The target is the putative pre-16S rRNA nuclease from Bacteria.

Target sequence: MKYLGIDYGTKRIGLAIGDDMTKLALPLTTLTSQSEKDALAAITRIIMEEHIGKAVVGKPTTKEGKFRSITKHAETFCKKLYLHAGIQVVFFDERLTSKAADALIRERSQQGAGRDELAAMVILQNYLDWQLNTGV

Starting binder sequence: PVPPSEDERRIIARLDSLPAKNAIVRHALRALLAIRRRMRSGEGTPADERQLRRIRRLVARNDPRAGRKFDPIFARLLRRRARQ

Predicted structure:
């Protein structure tokens, strides 16, 4: 199965791709300055072209919960994406990290261009690592 | 178990030599190794070309010297996909 990792934001949406064969996520692209309708259409096209079987959307969290409105927007986005693309959409808690993901998060913060794609890569990599660990 | 090819040995040697701070490059080379092994086992897919191009860009952006060093491997693997 192939996976799409999504770092949801209202202005920018980071995308990453991975698969069950390698269990490794790679950055794909960033969608910027688009309407939600256009973003859903663009993501649905990628899902079809790449034969994506599952989307993994990062659940935005802070230690203080200051991003509650973005979390609600992300939840609504997940529902709309499911309706548009007809694939399972997982809302995944980003706090479920591994040591490998922590190192990637640290280096990501030092990146300029492509930070949103790298954020999506980390989300998807955490999900794939979580799947391996819970398959015991 | 199948012994590693020359290309796989070069990838593994680089992974072993990387400083701890090069996590993105390490990740990209692990993905290259996984795809190379899959292609050797006859389990390659049309998606491998797109994945190899993504890995190539990720390595070049984060470690330009490694990007140049591994370019012949990427070029060779991409030629094989174009024939299939």
């Amino acid at each position: 199965m192939k996976y799409l990792g999504i770092d949801y934001g209202t202005k920018r949406i980071g995308l990453a791709i991975g698969d069950d064969m390698t269990k490794l996520a790679l950055p794909l692209t960033t969608l910027t300055s688009q309407s939600e309708k256009d973003a859903l259409a663009a993501i649905t096209r990628i899902i079809m072209e790449e034969h994506i079987g599952k989307a993994v959307v990062g659940k935005p969290t802070t230690k203080e919960g200051k991003f509650r409105s973005i979390t609600k927007h992300a939840e609504t986005f997940c529902k709309k994406l499911y309706l548009h693309a007809g694939i399972q959409v997982v809302f995944f808690d980003e706090r479920l990290t591994s040591k490998a993901a922590d190192a990637l998060i640290r280096e990501r913060s030092q990146q300029g261009a492509g930070r949103d794609e790298l954020a999506a890569m980390v989300i998807l990599q955490n999900y794939l690592d979580w799947q391996l660990n819970t398959g015991v | 178990p199948v012994p590693p090819s020359e290309d796989e040995r070069r990838i593994i040697a680089r992974l072993d030599s990387l400083p701890a701070k090069n996590a993105i490059v390490r990740h990209a080379l692990r993905a290259l190794l996984a795809i190379r092994r899959r292609m050797r086992s006859g389990e390659g897919t049309p998606a491998d070309e797109r994945q190899l191009r993504r890995i190539r860009r990720l390595v070049a952006r984060n470690d330009p010297r490694a990007g140049r060093k591994f370019d012949p491997i990427f070029a060779r693997l991409l030629r094989r996909r174009a024939r299939q």

The structures and outcomes here are all computed: a structure prediction model's view of the interface decides each result, and nothing has been measured in an assay.

## Mutant 1: Ala23 to Lys

The replacement is at binder position 23, on helix 2. In the starting design, which is the first working design, Ala23 rests against the target's Ala103 and Leu104, and its backbone hydrogen-bonds to the target's Glu107.

Judged against the working design, the Ala23 to Lys variant's predicted hold on the target is looser. Lys23 still lies against Ala103 and Leu104, but the backbone hydrogen bond to Glu107 is gone. Nearby, the binder's Ile24 loses its contact with target Gln111, and His27 loses Leu104. A likely reason is that a long, charged side chain suits the nonpolar Ala103 and Leu104 less well than a small alanine does. The working design keeps Ala23.

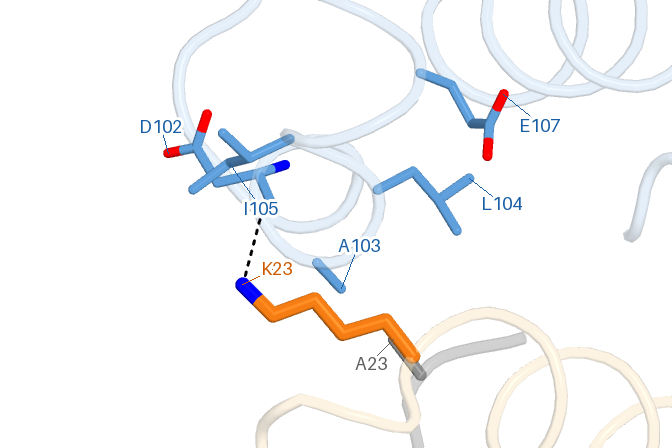
Close-up of Ala23 to Lys, with the old side chain in gray, the new one in orange and the target's Asp102, Ala103, Leu104, Ile105 and Glu107 in blue. Only one of the repeated predictions is pictured each time, with dashes for its possible hydrogen bonds; the text goes by what most predictions agree on, which may be fewer bonds.

## Mutant 2: Lys21 to Asp

Position 21 is in the binder loop just before helix 2. Lys21 makes only a marginal contact with the target's Glu107.

Applied to the working design, Lys21 to Asp is predicted to be binding-neutral. Asp21 stays just as marginal beside Glu107. The swap reverses the charge, yet the side chain probably has too little contact with the target for that to matter. Lys21 stays in the working design.

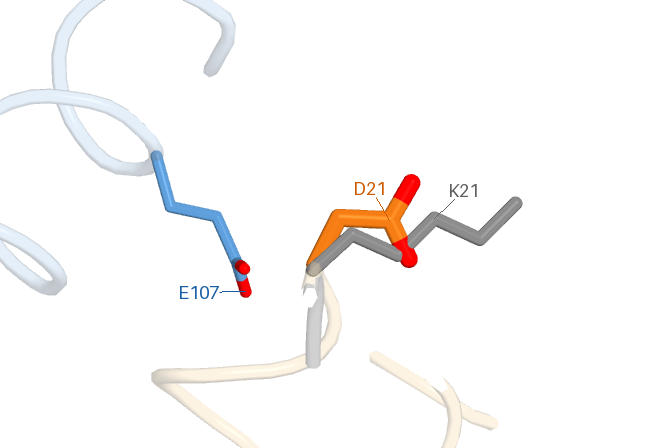
Close-up of Lys21 to Asp beside the target's Glu107.

## Mutant 3: Lys21 to Arg, Arg38 to Lys, Arg54 to Glu

Three binder residues change together. Lys21 is the loop residue at the edge of Glu107. Arg38, on helix 2, forms a salt bridge with the target's Asp19 and touches Met21. Arg54, on helix 3, lies against target Ile17 and Leu28 and forms a salt bridge with target Glu50.

Predicted binding affinity following the three replacements turns out about unchanged. Arg21 remains marginal. Lys38 keeps Met21 but not the salt bridge with Asp19, and Glu54 is left with a slight contact at Pro27. Losing two salt bridges would be expected to cost something, so the contacts do not explain the neutral result. None of the three is carried forward.

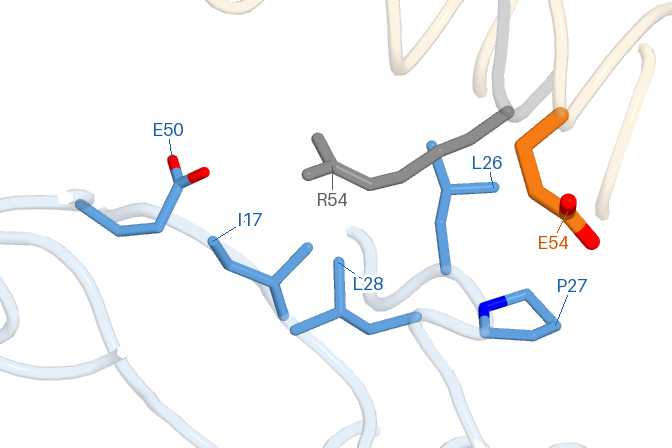
Close-up of Arg54 to Glu, with the target's Ile17, Leu26, Pro27, Leu28 and Glu50.

## Mutant 4: Arg10 to Ala, His27 to Asn, Pro72 to Gly

Arg10 on helix 1 and Pro72 on helix 4 have no steady contact with the target. His27, on helix 2, lies against the target's Leu24, Leu104, Met121 and Gln125, and its side chain hydrogen-bonds to the backbone of Ala25.

Judged against the working design, this variant's predicted hold on the target is firmer. Asn27 keeps the hydrogen bond to the Ala25 backbone and adds one to Gln125. The binder also shifts on the target: Ile24 gives up its backbone hydrogen bond to Glu107 and gains contact with Pro27 and Met121, while Leu58 gains Leu26. The compact, polar Asn plausibly suits this spot, but the three changes came together and the gain can't be assigned to any one of them. All three enter the working design.

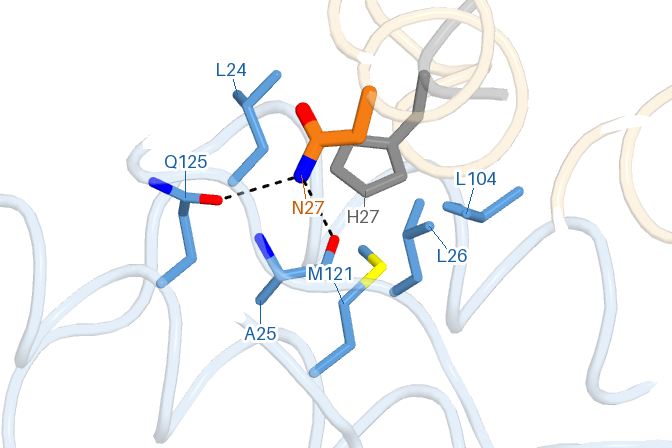
Close-up of His27 to Asn, with the target's Leu24, Ala25, Leu26, Leu104, Met121 and Gln125.

## Mutant 5: Lys21 to Asp, Ala23 to Leu, Ala47 to Asn

In the shifted working design, Lys21 is still marginal at Glu107, and Ala23 only grazes target Leu104 and Met121. Ala47, on helix 3, has no steady contact.

Applied to the working design, this set of replacements is predicted to favor binding. Asp21 now lies against Leu104, and its backbone hydrogen-bonds to Arg108. Leu23 rests against Leu118, and Asn47 both touches and hydrogen-bonds to Lys2. The larger nonpolar side chain at 23 and the polar one at 47 each match their new neighbors, a likely but unseparated source of the gain. All three are carried forward.

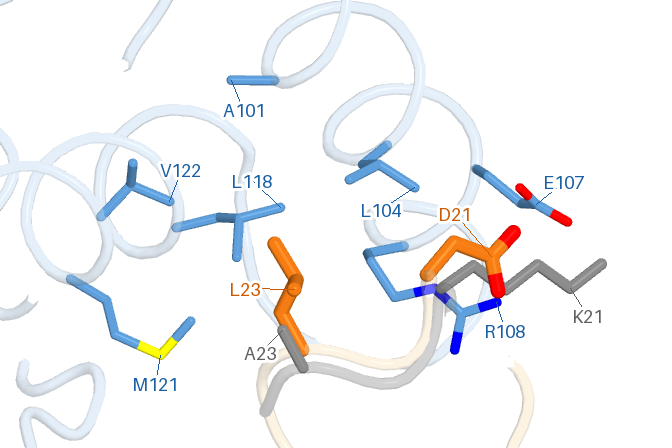
Close-up of Ala23 to Leu and Lys21 to Asp, with the target's Ala101, Leu104, Glu107, Arg108, Leu118, Met121 and Val122.

## Mutant 6: Asp21 to Arg, Asn47 to Asp, Gln51 to Thr

Asp21 and Asn47 start from the contacts just described. Gln51, on helix 3, hydrogen-bonds to the target's Asp19.

Predicted binding affinity following these replacements turns out about unchanged. Arg21 has no steady contact, and Thr51 loses the bond to Asp19. Asp47 forms a salt bridge with Lys2 but also puts a negative charge close to the target's Glu50. That mix of attraction and repulsion may partly cancel, though the trio hides each residue's share. The working design keeps Asp21, Asn47 and Gln51.

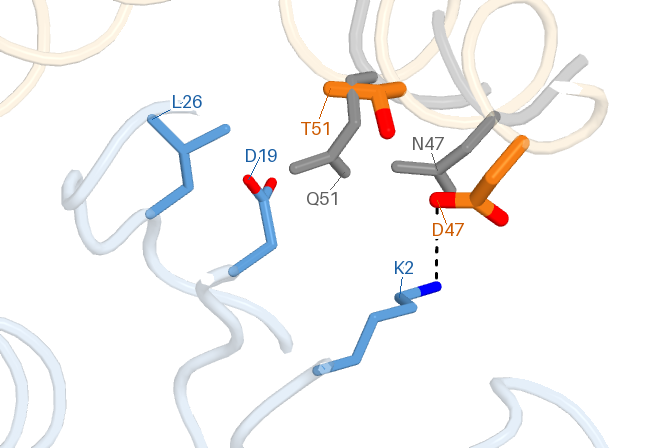
Close-up of Asn47 to Asp and Gln51 to Thr, with the target's Lys2, Asp19 and Leu26.

## Mutant 7: Asp21 to Trp, Leu23 to Pro, Arg30 to Val

Asp21 touches Leu104 and makes its backbone hydrogen bond to Arg108, while Leu23 rests against Leu118. Arg30, further along helix 2, lies against the target's Leu24.

Judged against the working design, this variant's predicted hold on the target is far looser. Trp21 keeps only a slight contact with Leu104, Pro23 moves to Leu104 and Met121, and Val30 still meets Leu24. Elsewhere, Ala34 loses Thr22. Proline generally fits poorly within a helix, which may contribute, but the contacts alone don't account for so large a drop. The working design is unchanged.

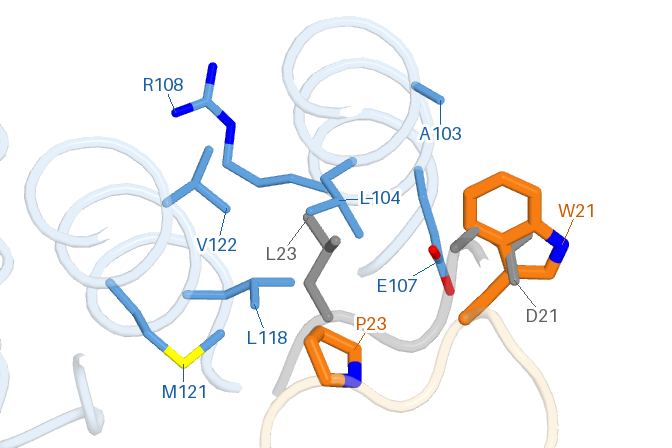
Close-up of Leu23 to Pro and Asp21 to Trp, with the target's Ala103, Leu104, Glu107, Arg108, Leu118, Met121 and Val122.

## Mutant 8: Arg54 to Glu

This replacement, part of the third mutant, is now made alone. In the current working design, Arg54 lies against the target's Ile17 and forms a salt bridge with target Glu50.

Applied to the working design, Arg54 to Glu is predicted to disfavor binding strongly. Glu54 has no steady contact, and the neighboring Asn47 loses both its hydrogen bond and its contact with Lys2. Placing a negative charge where a positive one paired with Glu50 is a plausible cause. The same swap was tolerated in the earlier trio, so its cost seems to depend on the rest of the design. Arg54 stays.

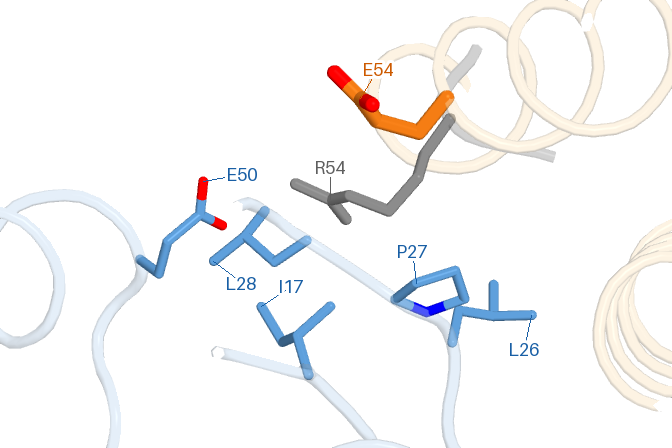
Close-up of Arg54 to Glu, with the target's Ile17, Leu26, Pro27, Leu28 and Glu50.

## Mutant 9: Asn27 to Gly, Arg50 to Met, Leu58 to Asn

Asn27 hydrogen-bonds through its side chain to the Ala25 backbone and to Gln125. The binder's Arg50, on helix 3, forms a salt bridge with target Glu50 while sitting close to the like-charged Lys2. Leu58, also on helix 3, lies against target Leu26 and Pro27.

Predicted binding affinity following these replacements turns out far lower. The model no longer places the binder with confidence, so there are no new contacts to interpret. Gly27 has no side chain to form hydrogen bonds, Met50 has no charge, and Asn58 is polar among nonpolar neighbors. Any of these could hurt, and the trio doesn't say which does. None is kept.

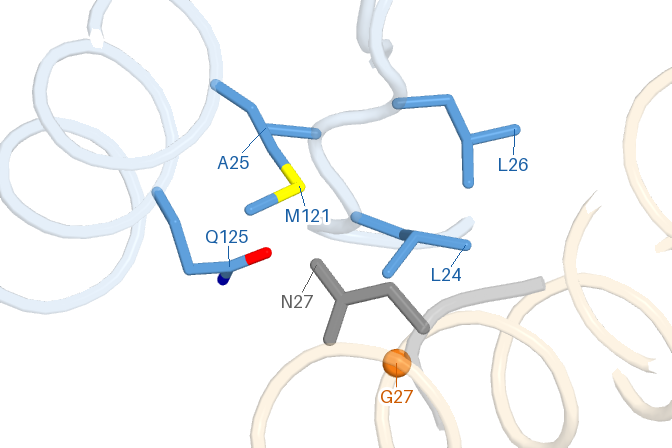
Close-up of Asn27 to Gly, with the target's Leu24, Ala25, Leu26, Met121 and Gln125.

## Mutant 10: Ile55 to Ala

Ile55, on helix 3, lies against the target's Leu26.

Judged against the working design, the Ile55 to Ala variant's predicted hold on the target is firmer. Ala55 only grazes Leu26, Arg54 gains contact with Leu28, and Gln51 loses its hydrogen bond to Asp19. On balance the contacts don't explain the gain. The smaller side chain may let helix 3 sit more comfortably, but that is a guess. Ala55 enters the working design.

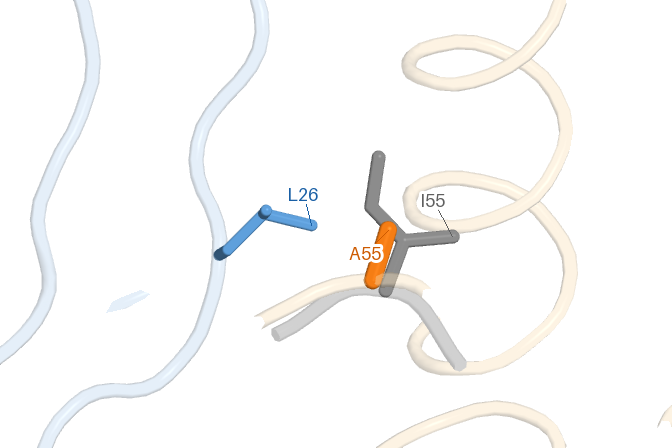
Close-up of Ile55 to Ala beside the target's Leu26.

## Mutant 11: Gly44 to Ser, Gln51 to Thr, Asn62 to His

Gly44, in a loop, and Asn62, on helix 3, have no steady contact with the target. Gln51 now has only slight contacts with Ile17, Gly18, Asp19 and Leu26.

Applied to the working design, this trio is predicted to be roughly binding-neutral. Thr51 keeps slight contacts with Asp19 and Leu26, while Ser44 and His62 remain without steady ones. Ile35 gains Thr22, and Arg54 trades Leu28 for Leu26. Little was engaged at these three positions, which probably explains why little changes. The working design stays as it was.

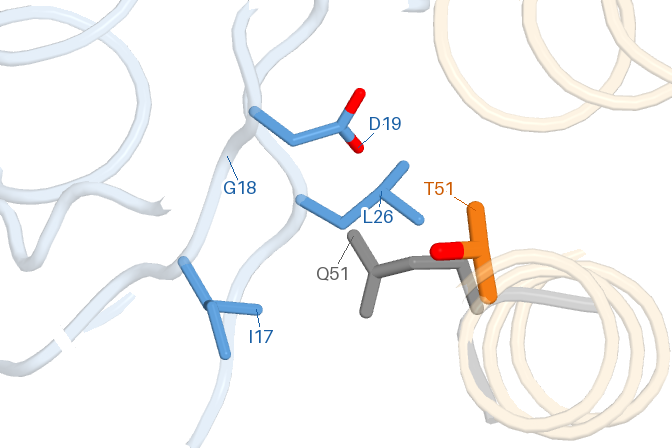
Close-up of Gln51 to Thr, with the target's Ile17, Gly18, Asp19 and Leu26.

## Mutant 12: Asn27 to Ile

Only position 27 changes. Asn27 holds its two side-chain hydrogen bonds, to the Ala25 backbone and to Gln125.

Predicted binding affinity following Asn27 to Ile turns out far lower. Ile27 lies against Met121 and Gln125, but both hydrogen bonds are gone and the binder shifts. Ile24 loses Pro27, Arg54 loses Leu28 and Leu58 loses Leu26, while Gln51 gains Leu26. Isoleucine's side chain can't form hydrogen bonds, and its added nonpolar contact seems not to compensate. Asn27 stays.

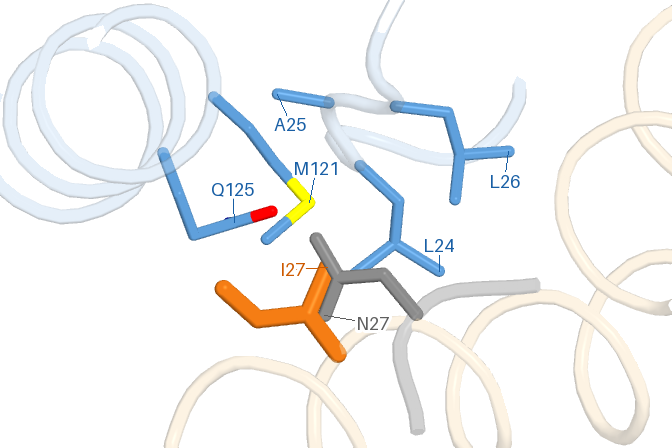
Close-up of Asn27 to Ile, with the target's Leu24, Ala25, Leu26, Met121 and Gln125.

## Mutant 13: Asn27 to Asp, Arg38 to Leu, Leu58 to Tyr

Asn27 has the same two hydrogen bonds. Arg38 touches the target's Met21, and Leu58 lies against Leu26 and Pro27.

Judged against the working design, this variant's predicted hold on the target is far looser, and the binder's placement becomes too uncertain to read contacts from. Asp27 brings a negative charge, Leu38 removes a positive one, and Tyr58 is bulkier than leucine. Which of them matters most can't be told. All three are dropped.

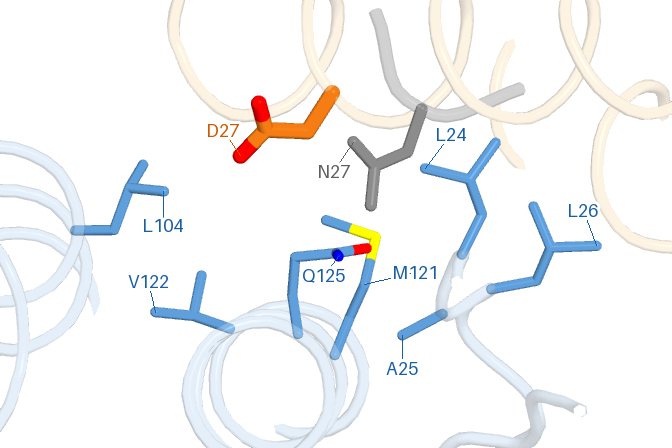
Close-up of Asn27 to Asp, with the target's Leu24, Ala25, Leu26, Leu104, Met121, Val122 and Gln125.

## Mutant 14: Ile24 to Leu, Arg50 to Leu, Ala55 to Gly

Ile24, on helix 2, lies against the target's Pro27, Leu118 and Met121. The binder's Arg50 pairs with target Glu50, and Ala55 grazes Leu26.

Applied to the working design, this trio is predicted to disfavor binding strongly. Again the model gives no dependable placement. Leu50 can't form the salt bridge with Glu50, a plausible contributor, but the other two changes may share the blame. The working design keeps Ile24, Arg50 and Ala55.

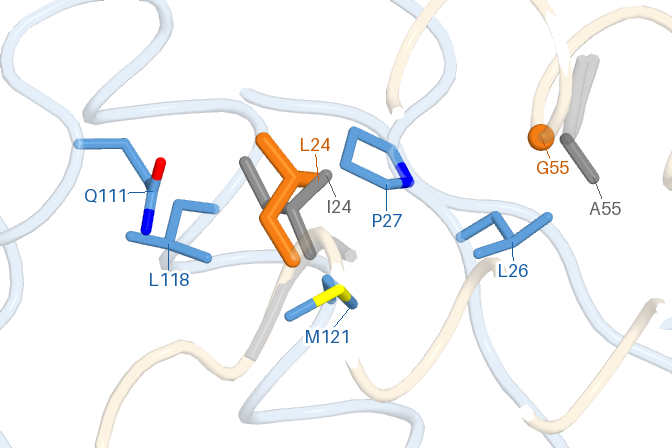
Close-up of Ile24 to Leu and Ala55 to Gly, with the target's Leu26, Pro27, Gln111, Leu118 and Met121.

## Mutant 15: Asp21 to Met, Asn27 to Asp, Arg50 to Lys

Asp21 no longer has a steady contact in the current working design. Asn27 and Arg50 keep the hydrogen bonds and salt bridge already described.

Predicted binding affinity following these replacements turns out far lower, with no trustworthy placement of the binder. Lys50 preserves the positive charge, so loss of charge there can't be the explanation. The negative charge of Asp27 is one candidate, though not an isolated one. Nothing is carried forward.

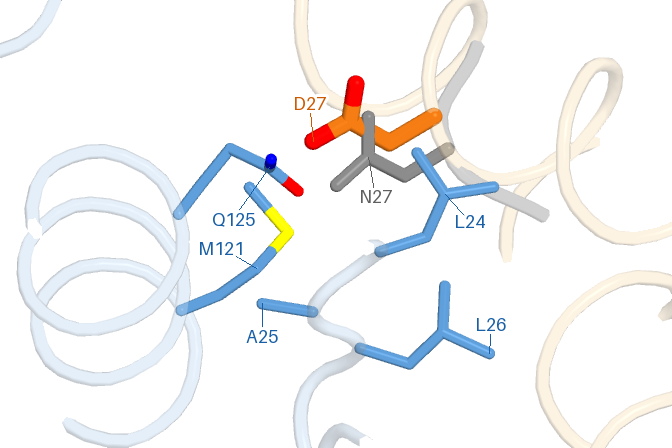
Close-up of Asn27 to Asp, with the target's Leu24, Ala25, Leu26, Met121 and Gln125.

## Mutant 16: Ala28 to Tyr, Ala31 to Phe, Gln51 to Met

Ala28 and Ala31, both on helix 2, have slight contacts: Ala28 with the target's Leu26, Ala31 with Leu24 and Leu26. Gln51 grazes Ile17, Gly18, Asp19 and Leu26.

Judged against the working design, this variant's predicted hold on the target is far looser. Phe31 gains Thr22, Leu24 and Leu26, Met51 lies against Ile17 and Leu26, and Ala55 gains Leu26, but Tyr28 has no steady contact. Ile24 loses Pro27 and Met121, and Arg50 loses its salt bridge with Glu50. The added bulk probably displaces better contacts. The three original residues stay.

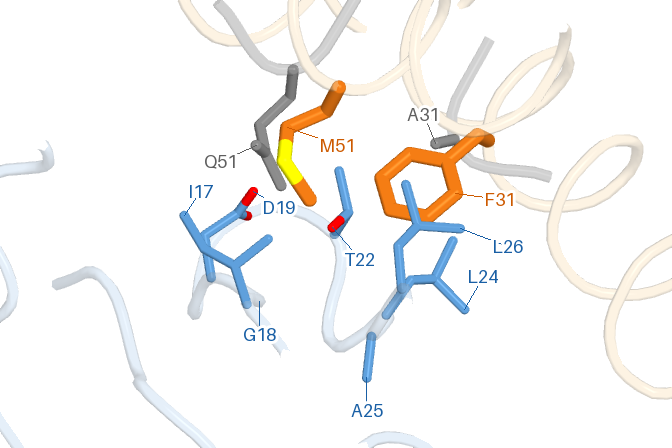
Close-up of Gln51 to Met and Ala31 to Phe, with the target's Ile17, Gly18, Asp19, Thr22, Leu24, Ala25 and Leu26.

## The final design

The best design is the working design that emerged with Ile55 to Ala. It carries Arg10 to Ala, Lys21 to Asp, Ala23 to Leu, His27 to Asn, Ala47 to Asn, Ile55 to Ala and Pro72 to Gly, and its predicted binding is far better than the starting design's.

Final binder sequence: PVPPSEDERAIIARLDSLPADNLIVRNALRALLAIRRRMRSGEGTPNDERQLRRARRLVARNDPRAGRKFDGIFARLLRRRARQ

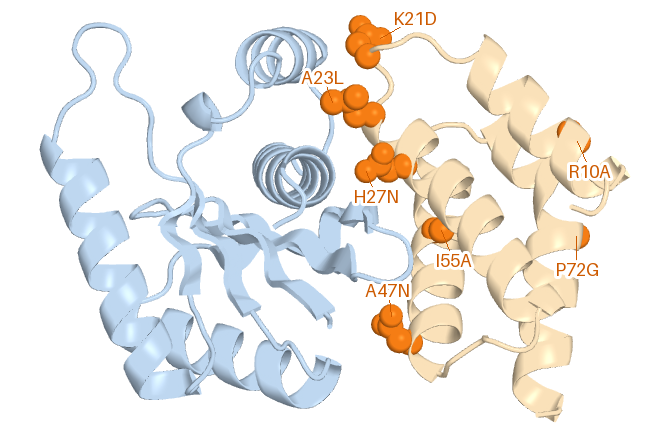
The whole final complex, with the target in pale blue, the binder in pale orange and the side chains that differ from the start as orange spheres.

## What this target wants from a binder

The predictions favor a binder that lays helices 2 and 3 across the target, with nonpolar contacts flanked by a few well-matched polar ones. Position 27 is the clearest case. It favors Asn, bonded to the Ala25 backbone and Gln125. Ile alone is strongly disfavored, and Gly and Asp appear only in mutants that fail.

Position 54 favors a positive side chain facing target Glu50. Glu alone is strongly disfavored in the improved design, though it passed in a trio on the starting one. Arg50 faces the same glutamate, and every mutant that replaces it fails, even with Lys, but always alongside other changes. At 47, a polar side chain that can reach Lys2 looks useful: Asn arrived with a gain, and Asp was neutral in company.

Ile24 and Leu58 supply nonpolar contact around Pro27, Leu26, Leu118 and Met121. Their replacements fail only in groups, so keeping them is prudent rather than proven. Position 23 seems to prefer a nonpolar side chain: Lys alone is worse, Leu came with a gain, and Pro came with a large loss. At 55, small Ala is favored over Ile.

Positions 21 and 51 look more forgiving, since several swaps there are neutral, though Trp or Met at 21 and Met at 51 appear in failing groups. The main things to avoid are negative charge facing Glu50, loss of the hydrogen bonds at 27 and, more tentatively, large side chains at 28 and 31, where alanine already fits.